Nanobody against a DUF1579 domain protein: problems and solutions in interface design

The target is a DUF1579 domain-containing protein from the marine bacterium Agarivorans, and the sequence shown may be one domain of it. The binder is a nanobody, a single antibody domain that reaches its target mainly through three loops, CDR1, CDR2 and CDR3.

Target sequence: MKLSILLLPFLLTSGLLHAQDAINLDSLIGLWGSSEDQGQSIWGYDQYNADGTINSWGTFPDSIADFRIDGRYEISGELGTTICLTISRTSHPEILPVGTQWCDQIISISEDEFVYQDPDGEQHVLYRQKVGEAYY
Starting nanobody: EVQLVESGGGLVQPGGSLRLSCVGSGRTGTIIFWGWYRQAPGQEPEFLARINRQGLTDYADSVKGRFTISRDLAKSTVYLQMDYLKPEDTAVYYCNAIKRNLLEQAWGQGTQVTVSS

The site on the target mixes greasy and acidic surface. Strands supply W43, T59, F67, I69, T100, W102, D104 and E122, among others, while loops supply E36, F60, P61, E94, I95, L96, P97 and D120. In the starting design, CDR1 lies near D120 and E122, CDR2 near E94 and Q101, and CDR3 along W43, F60, I95 and W102. Numbers count straight along each chain, not by an antibody scheme. Structures and outcomes alike are computed: a model scores predicted interfaces, and nothing here has been measured. Each mutant is built on the current lead, the best design so far.

Problem: The first mutant is R50→H + L102→R. In CDR2, R50 hydrogen-bonds to the backbone of the target's E94 and rests on P97. In CDR3, L102 lies against the target's W43 and P61. What happens when both change?

Solution: Predicted binding is stronger, and both changes enter the current lead. R102 keeps W43 and P61 and adds a salt bridge to E36, while H50 only grazes E94. Nearby, N52 gains a hydrogen bond to T100, though the binder's E104 now sits near the like-charged D62. The new charge pairing with E36 probably helps, but the two changes are not separated.

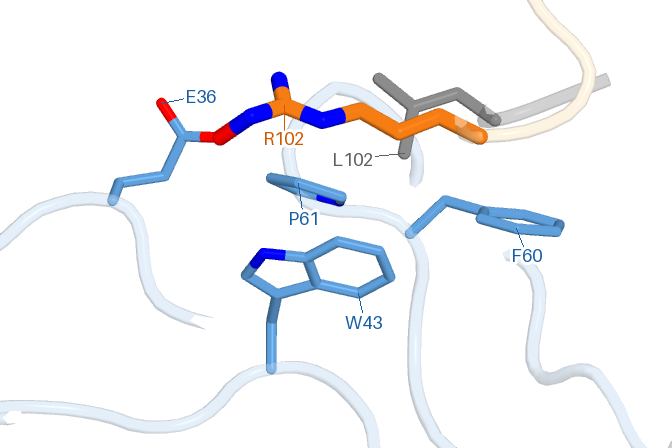
Close-up of L102→R, with the old side chain in gray, the new one in orange and the target's E36, W43, F60 and P61 in blue. Only one of the repeated predictions is pictured each time, with dashes for its possible hydrogen bonds; a bond that most other predictions lack is treated as absent in the text.

Problem: Next comes Q54→G + I98→V + L103→F. Q54 in CDR2 hydrogen-bonds to the backbone of the target's Q101. In CDR3, I98 touches I95, and L103 sits among F60, H92, I95 and L96. Does the interface tolerate all three?

Solution: The trio is predicted to be strongly deleterious, so the current lead stays. The model finds no reliable placement for the variant, leaving no new contacts to read. Losing the Q54 side chain and trimming I98 may both cost something, but the blame cannot be divided.

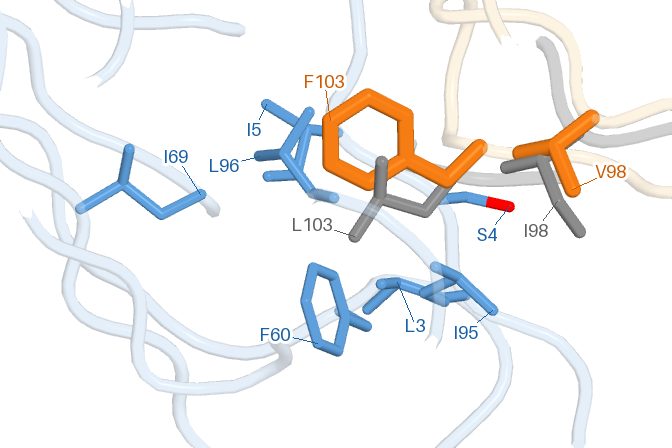
Close-up of L103→F and I98→V, with the target's L3, S4, I5, F60, I69, I95 and L96.

Problem: Consider G29→Q + D58→N. G29, in CDR1, makes a hydrogen bond to the target's D120 through its backbone. D58, in CDR2, has no steady partner. Can a longer side chain sit at position 29?

Solution: Predicted affinity decreases sharply and the current lead is kept. Again the docking is too uncertain to give contacts. Glutamine's bulk beside D120 is a plausible cause, since D58 had little to lose, but the pair was changed together.

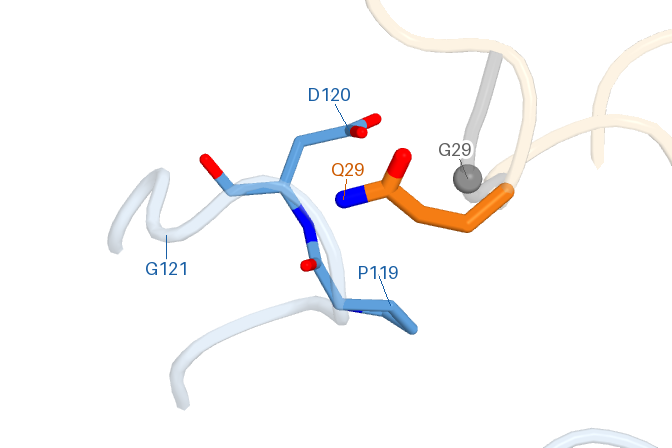
Close-up of G29→Q laid onto the earlier design's pose, with the target's P119, D120 and G121.

Problem: G29→Q returns with a different partner, N101→P. G29 still bonds to D120 through its backbone, and N101, in CDR3, merely grazes the target's H124. Does the new partner alter the result?

Solution: It does not: predicted binding is much weaker, and the current lead is unchanged. No dependable pose emerges here either. Glutamine at 29 is common to both failures, which makes its size a reasonable suspect, though this mutant alone cannot clear or convict the proline.

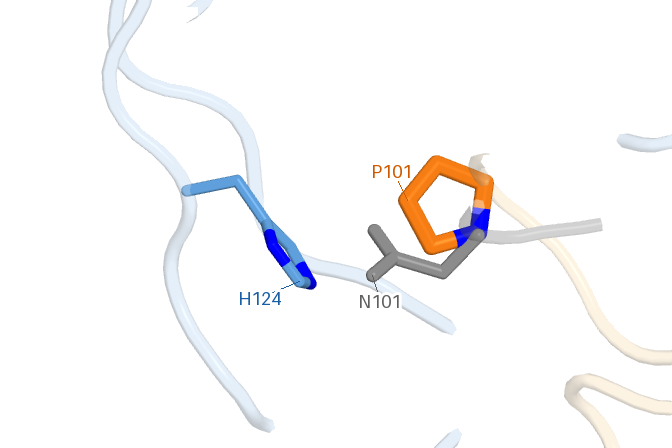
Close-up of N101→P laid onto the earlier design's pose, with the target's H124.

Problem: Now three changes, R27→D + I32→K + R102→K. In CDR1, R27 lies on the target's D120 and I32 sits against T100 and W102. In CDR3, R102 pairs with E36 and covers W43 and P61. How does this reshuffling of charge fare?

Solution: Badly: the model expects much weaker binding, and the current lead stands. The variant cannot be placed with confidence. An acid at 27 would face the target's acidic D120 and E122, a likely source of repulsion, but the share due to each change is unknown.

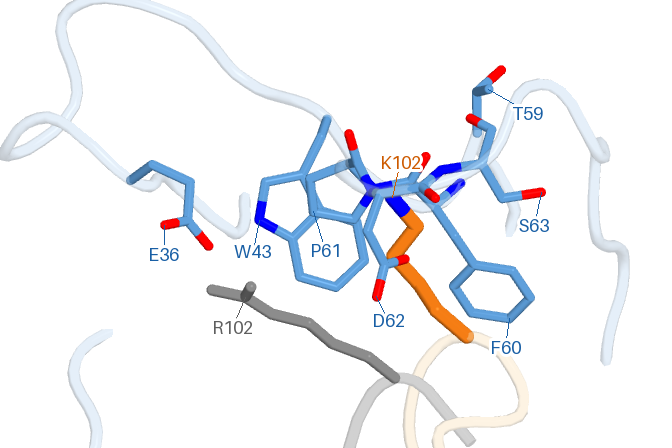
Close-up of R102→K laid onto the earlier design's pose, with the target's E36, W43, T59, F60, P61, D62 and S63.

Problem: A gentler mutant is T30→S + L56→I. T30, in CDR1, touches the target's D118, and L56, in CDR2, skims P97 and V98. Do such small swaps matter?

Solution: They are predicted to be deleterious, and neither is carried forward. Yet S30 gains a backbone hydrogen bond to D120, and I56 settles against G99. These contacts look no poorer than the old ones, so they do not explain the drop.

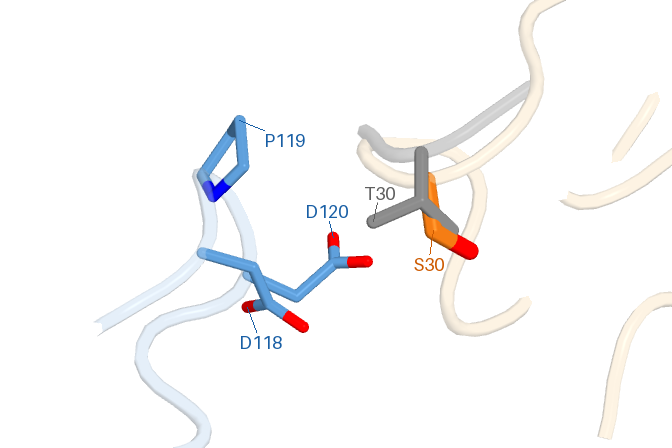
Close-up of T30→S, with the target's D118, P119 and D120.

Problem: Take N52→T + N101→P. N52, in CDR2, hydrogen-bonds to the target's T100, while N101, in CDR3, only brushes H124. What does replacing both asparagines do?

Solution: Predicted affinity increases greatly, and both changes join the current lead. T52 now rests on P97, P101 lies lightly near W43 and F60, and L56 reaches G99, although L103 gives up H92. Less polar side chains may suit this greasy surface better. Which change matters more is not shown.

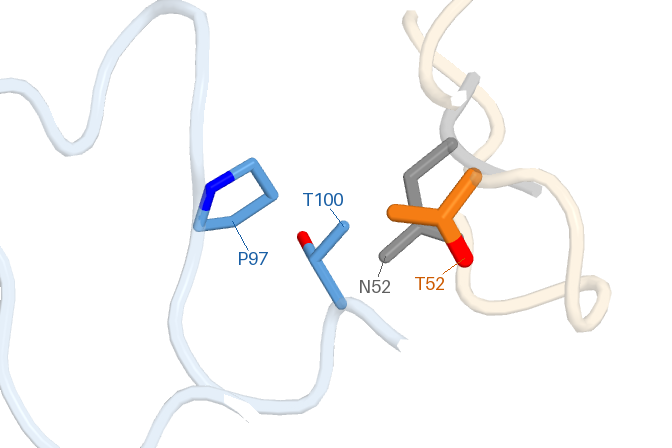
Close-up of N52→T, with the target's P97 and T100.

Problem: The next mutant is P101→S + R102→G, neighbors in CDR3. P101 lightly meets the target's W43 and F60. R102 holds the salt bridge to E36 and covers W43 and P61. Can the loop do without them?

Solution: Predicted binding is much weaker, so the current lead remains. The model no longer settles on a trustworthy pose. Glycine has no side chain to pair with E36 or cover W43, which probably hurts, though the serine may contribute.

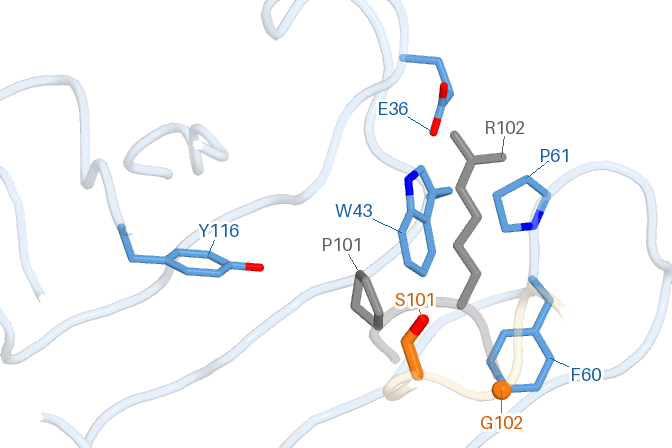
Close-up of R102→G and P101→S laid onto the earlier design's pose, with the target's E36, W43, F60, P61 and Y116.

Problem: Here the pair is F33→S + Q54→G. F33, in CDR1, touches the target's E94, I95 and P97. Q54, in CDR2, bonds to the backbone of Q101. What follows when both side chains shrink?

Solution: The pair is predicted to be very deleterious and is dropped. S33 hardly meets I95, and G54 has no lasting partner. A small polar group is a poor substitute for an aromatic ring beside I95 and P97, which may be part of the answer.

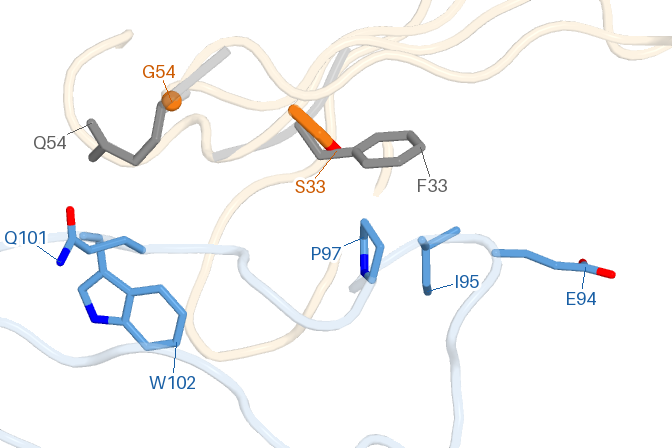
Close-up of F33→S and Q54→G, with the target's E94, I95, P97, Q101 and W102.

Problem: Position 33 is tried once more, as F33→G + Q54→G. The starting contacts are the same: F33 on the target's E94, I95 and P97, and Q54 on Q101. Does glycine behave like serine?

Solution: No: this pair is predicted to be neutral, and the current lead is kept. Both glycines lose their contacts, but R27 touches D120 and H50 bonds to the backbone of E94 and meets I95, which may compensate. Since only residue 33 differs from the previous mutant, serine there is the worse choice alongside G54. The contacts do not fully explain so wide a gap.

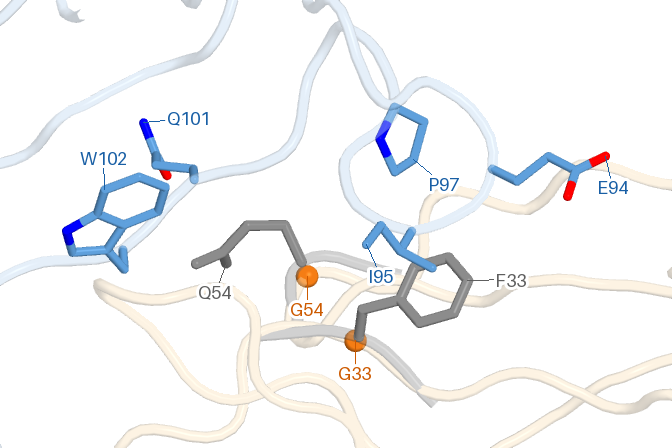
Close-up of F33→G and Q54→G, with the target's E94, I95, P97, Q101 and W102.

Problem: Now G29→A + F33→Y, both in CDR1. G29 offers its backbone to the target's D120, and F33 covers E94, I95 and P97. Each change adds only a little. Is that harmless?

Solution: Predicted affinity decreases greatly, and the current lead stays. On paper the contacts look rich: A29 keeps the bond to D120 and touches P119, Y33 bonds to the backbone of E94, and T30 bonds to D120. Only L103 loses its touch on I95. The contacts do not account for the result.

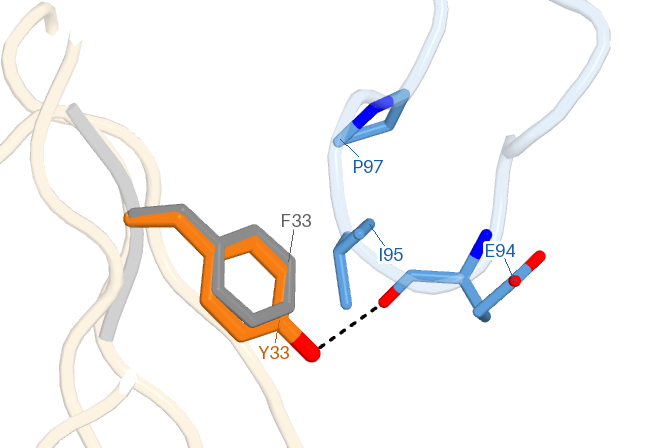
Close-up of F33→Y, with the target's E94, I95 and P97.

Problem: Consider R53→K + L56→Q + P101→Y. In CDR2, R53 barely reaches the target's Q101 and L56 lies on G99. In CDR3, P101 lightly meets W43 and F60. Will a large aromatic at 101 find a better grip?

Solution: Much weaker binding is predicted, and nothing is carried forward. The binder docks differently, with Y101 against W102, D118 and P119, K53 idle and Q56 just reaching E94. Tyrosine's bulk may favor the shifted pose, but the other two changes could share in it.

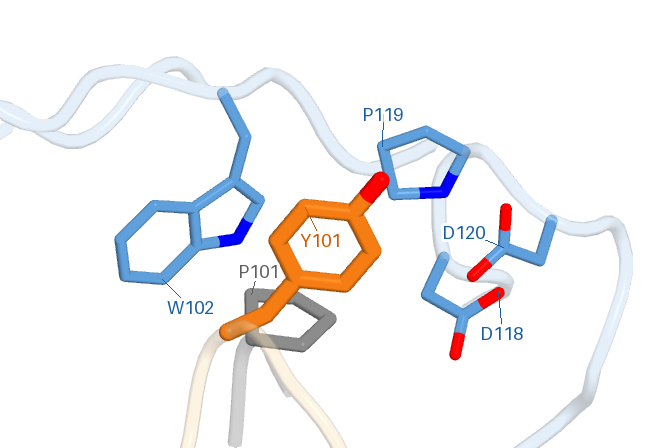
Close-up of P101→Y, the old binder laid onto the new pose, with the target's W102, D118, P119 and D120.

Problem: Two conservative swaps follow, R27→K + L103→I. R27, in CDR1, forms a salt bridge with the target's E122. L103, in CDR3, nestles against F60, I95 and L96. Are these like-for-like exchanges noticed?

Solution: Hardly. The mutant is predicted to be neutral, so the current lead is retained. K27 keeps the salt bridge and also touches D120, while I103 holds F60 and L96 but not I95. Preserved charge and greasiness probably explain the even result.

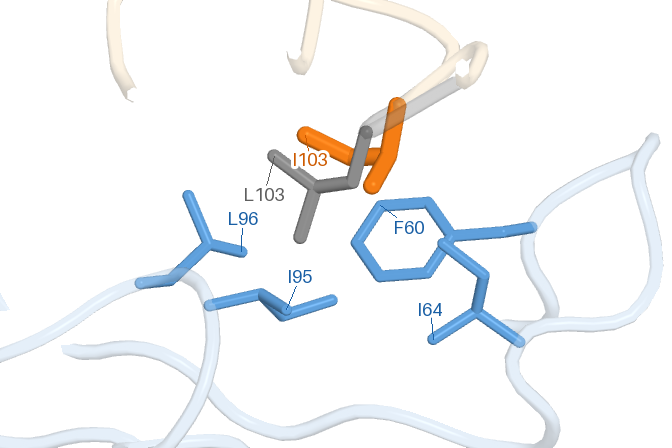
Close-up of L103→I, with the target's F60, I64, I95 and L96.

Problem: The mutant is G29→A + R53→G + R100→H. G29 bonds to the target's D120 through its backbone, R53 barely reaches Q101, and R100, in CDR3, lies on W102 and pairs with D104. Can histidine stand in for that arginine?

Solution: Predicted binding is weaker, and the current lead holds. H100 still covers W102 but has a hydrogen bond to D104 instead of the salt bridge. A29 keeps its bond to D120, and G53 touches nothing steadily. The weaker charge pairing at D104 may matter, though three changes are mixed.

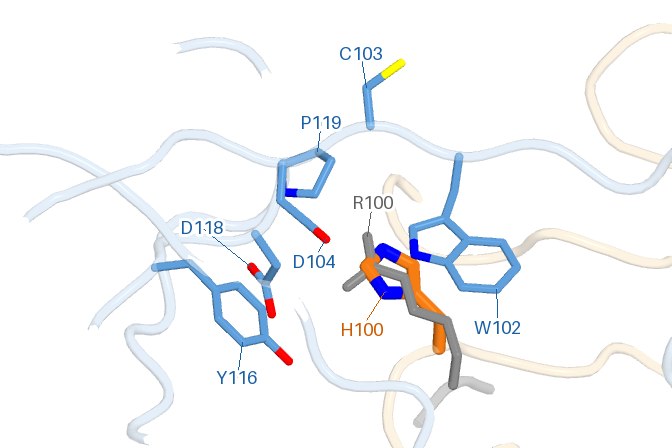
Close-up of R100→H, with the target's W102, C103, D104, Y116, D118 and P119.

Problem: Try R27→K + R102→S + Q105→M. R27 pairs with the target's E122. In CDR3, R102 pairs with E36 over W43 and P61, and Q105 grazes I95. Can added grease at 105 offset a lost charge at 102?

Solution: Not according to the model, which rates the trio deleterious; the current lead stays. K27 keeps its salt bridge and M105 gains I95, but S102 retains only W43 and P61. Losing the charge pairing with E36 is the likeliest cost.

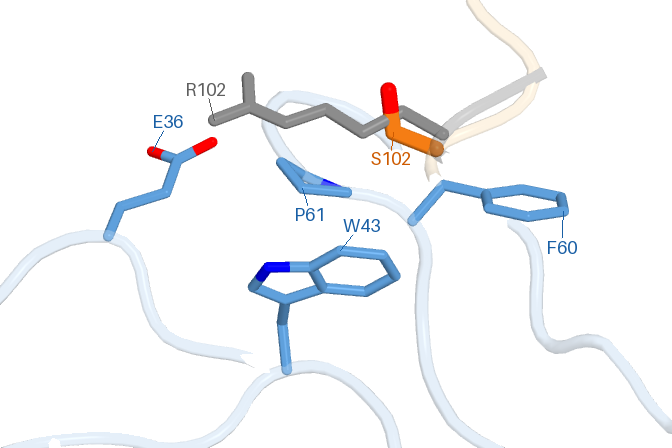
Close-up of R102→S, with the target's E36, W43, F60 and P61.

Problem: Finally, T30→S + F33→L + L103→F. In CDR1, T30 touches the target's D118 and F33 covers E94, I95 and P97. In CDR3, L103 sits on F60, I95 and L96. Two of these changes, T30→S and L103→F, have appeared before in other company. How do they fare here?

Solution: Predicted binding is stronger, and all three enter the current lead. F103 now reaches F60, F67, I69, L96 and W102, S30 bonds to D120 through its backbone, and L33 keeps I95 and P97. F47 and H50 also engage E94. The broad aromatic contact of F103 is a likely contributor, but the changes are not separated.

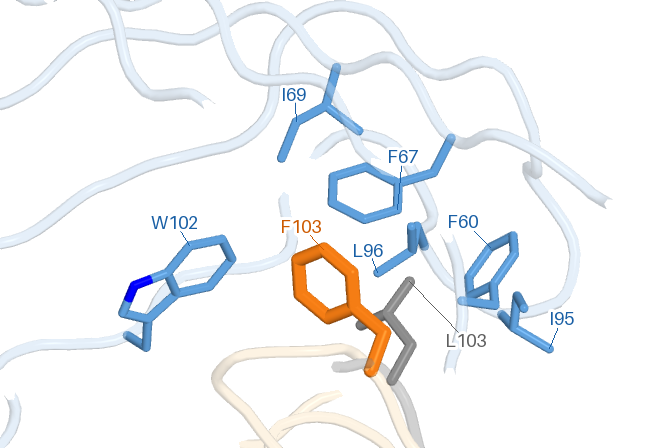
Close-up of L103→F, with the target's F60, F67, I69, I95, L96 and W102.

This last mutant is the overall best, with predicted binding much stronger than the start. It carries T30→S + F33→L + R50→H + N52→T + N101→P + L102→R + L103→F.

Final nanobody: EVQLVESGGGLVQPGGSLRLSCVGSGRTGSIILWGWYRQAPGQEPEFLAHITRQGLTDYADSVKGRFTISRDLAKSTVYLQMDYLKPEDTAVYYCNAIKRPRFEQAWGQGTQVTVSS

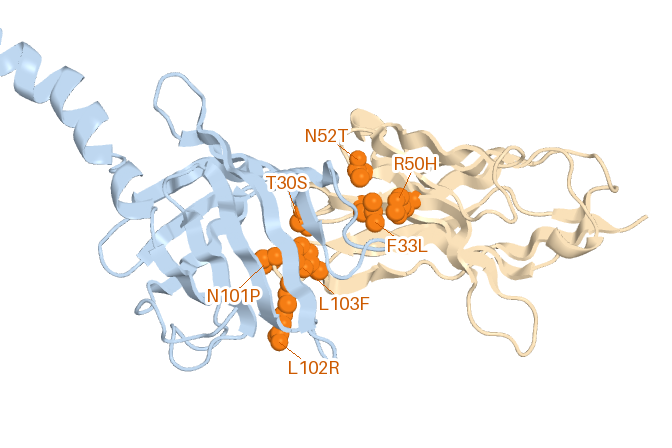
The whole final complex, target in pale blue and binder in pale orange, with the side chains that differ from the start as orange spheres.

What does this target want from a binder? The predictions favor a greasy center with basic side chains around it. In CDR3, position 103 wants a large hydrophobic residue: phenylalanine is in the best design and isoleucine was tolerated, although phenylalanine also appeared in a failed trio. Position 102 favors arginine, which pairs with E36 and covers W43; lysine, glycine and serine all appeared in weaker mutants, always with other changes. R100 serves D104 and W102 in the same way, and proline suits 101 better than the serine or tyrosine combinations tried.

In CDR1, position 27 should stay basic to meet E122, with arginine or lysine both acceptable. Position 29 is best left as glycine: glutamine and alanine each appeared in two weaker mutants, even though alanine kept the bond to D120. I32 belongs against W102, where a lysine was part of a failure. Position 33 accepts leucine or phenylalanine, while serine and tyrosine fared poorly in their pairs.

In CDR2, H50 and Q54 reach the backbones of E94 and Q101, but Q54 is not indispensable, since one pair without it scored evenly. T52 and L56 add modest contacts with T100 and G99. The predictions advise against acids near D120 and E122, against giving up the charge that faces E36, and against added bulk at position 29. Most changes were tested in company, so these are leanings, not proofs.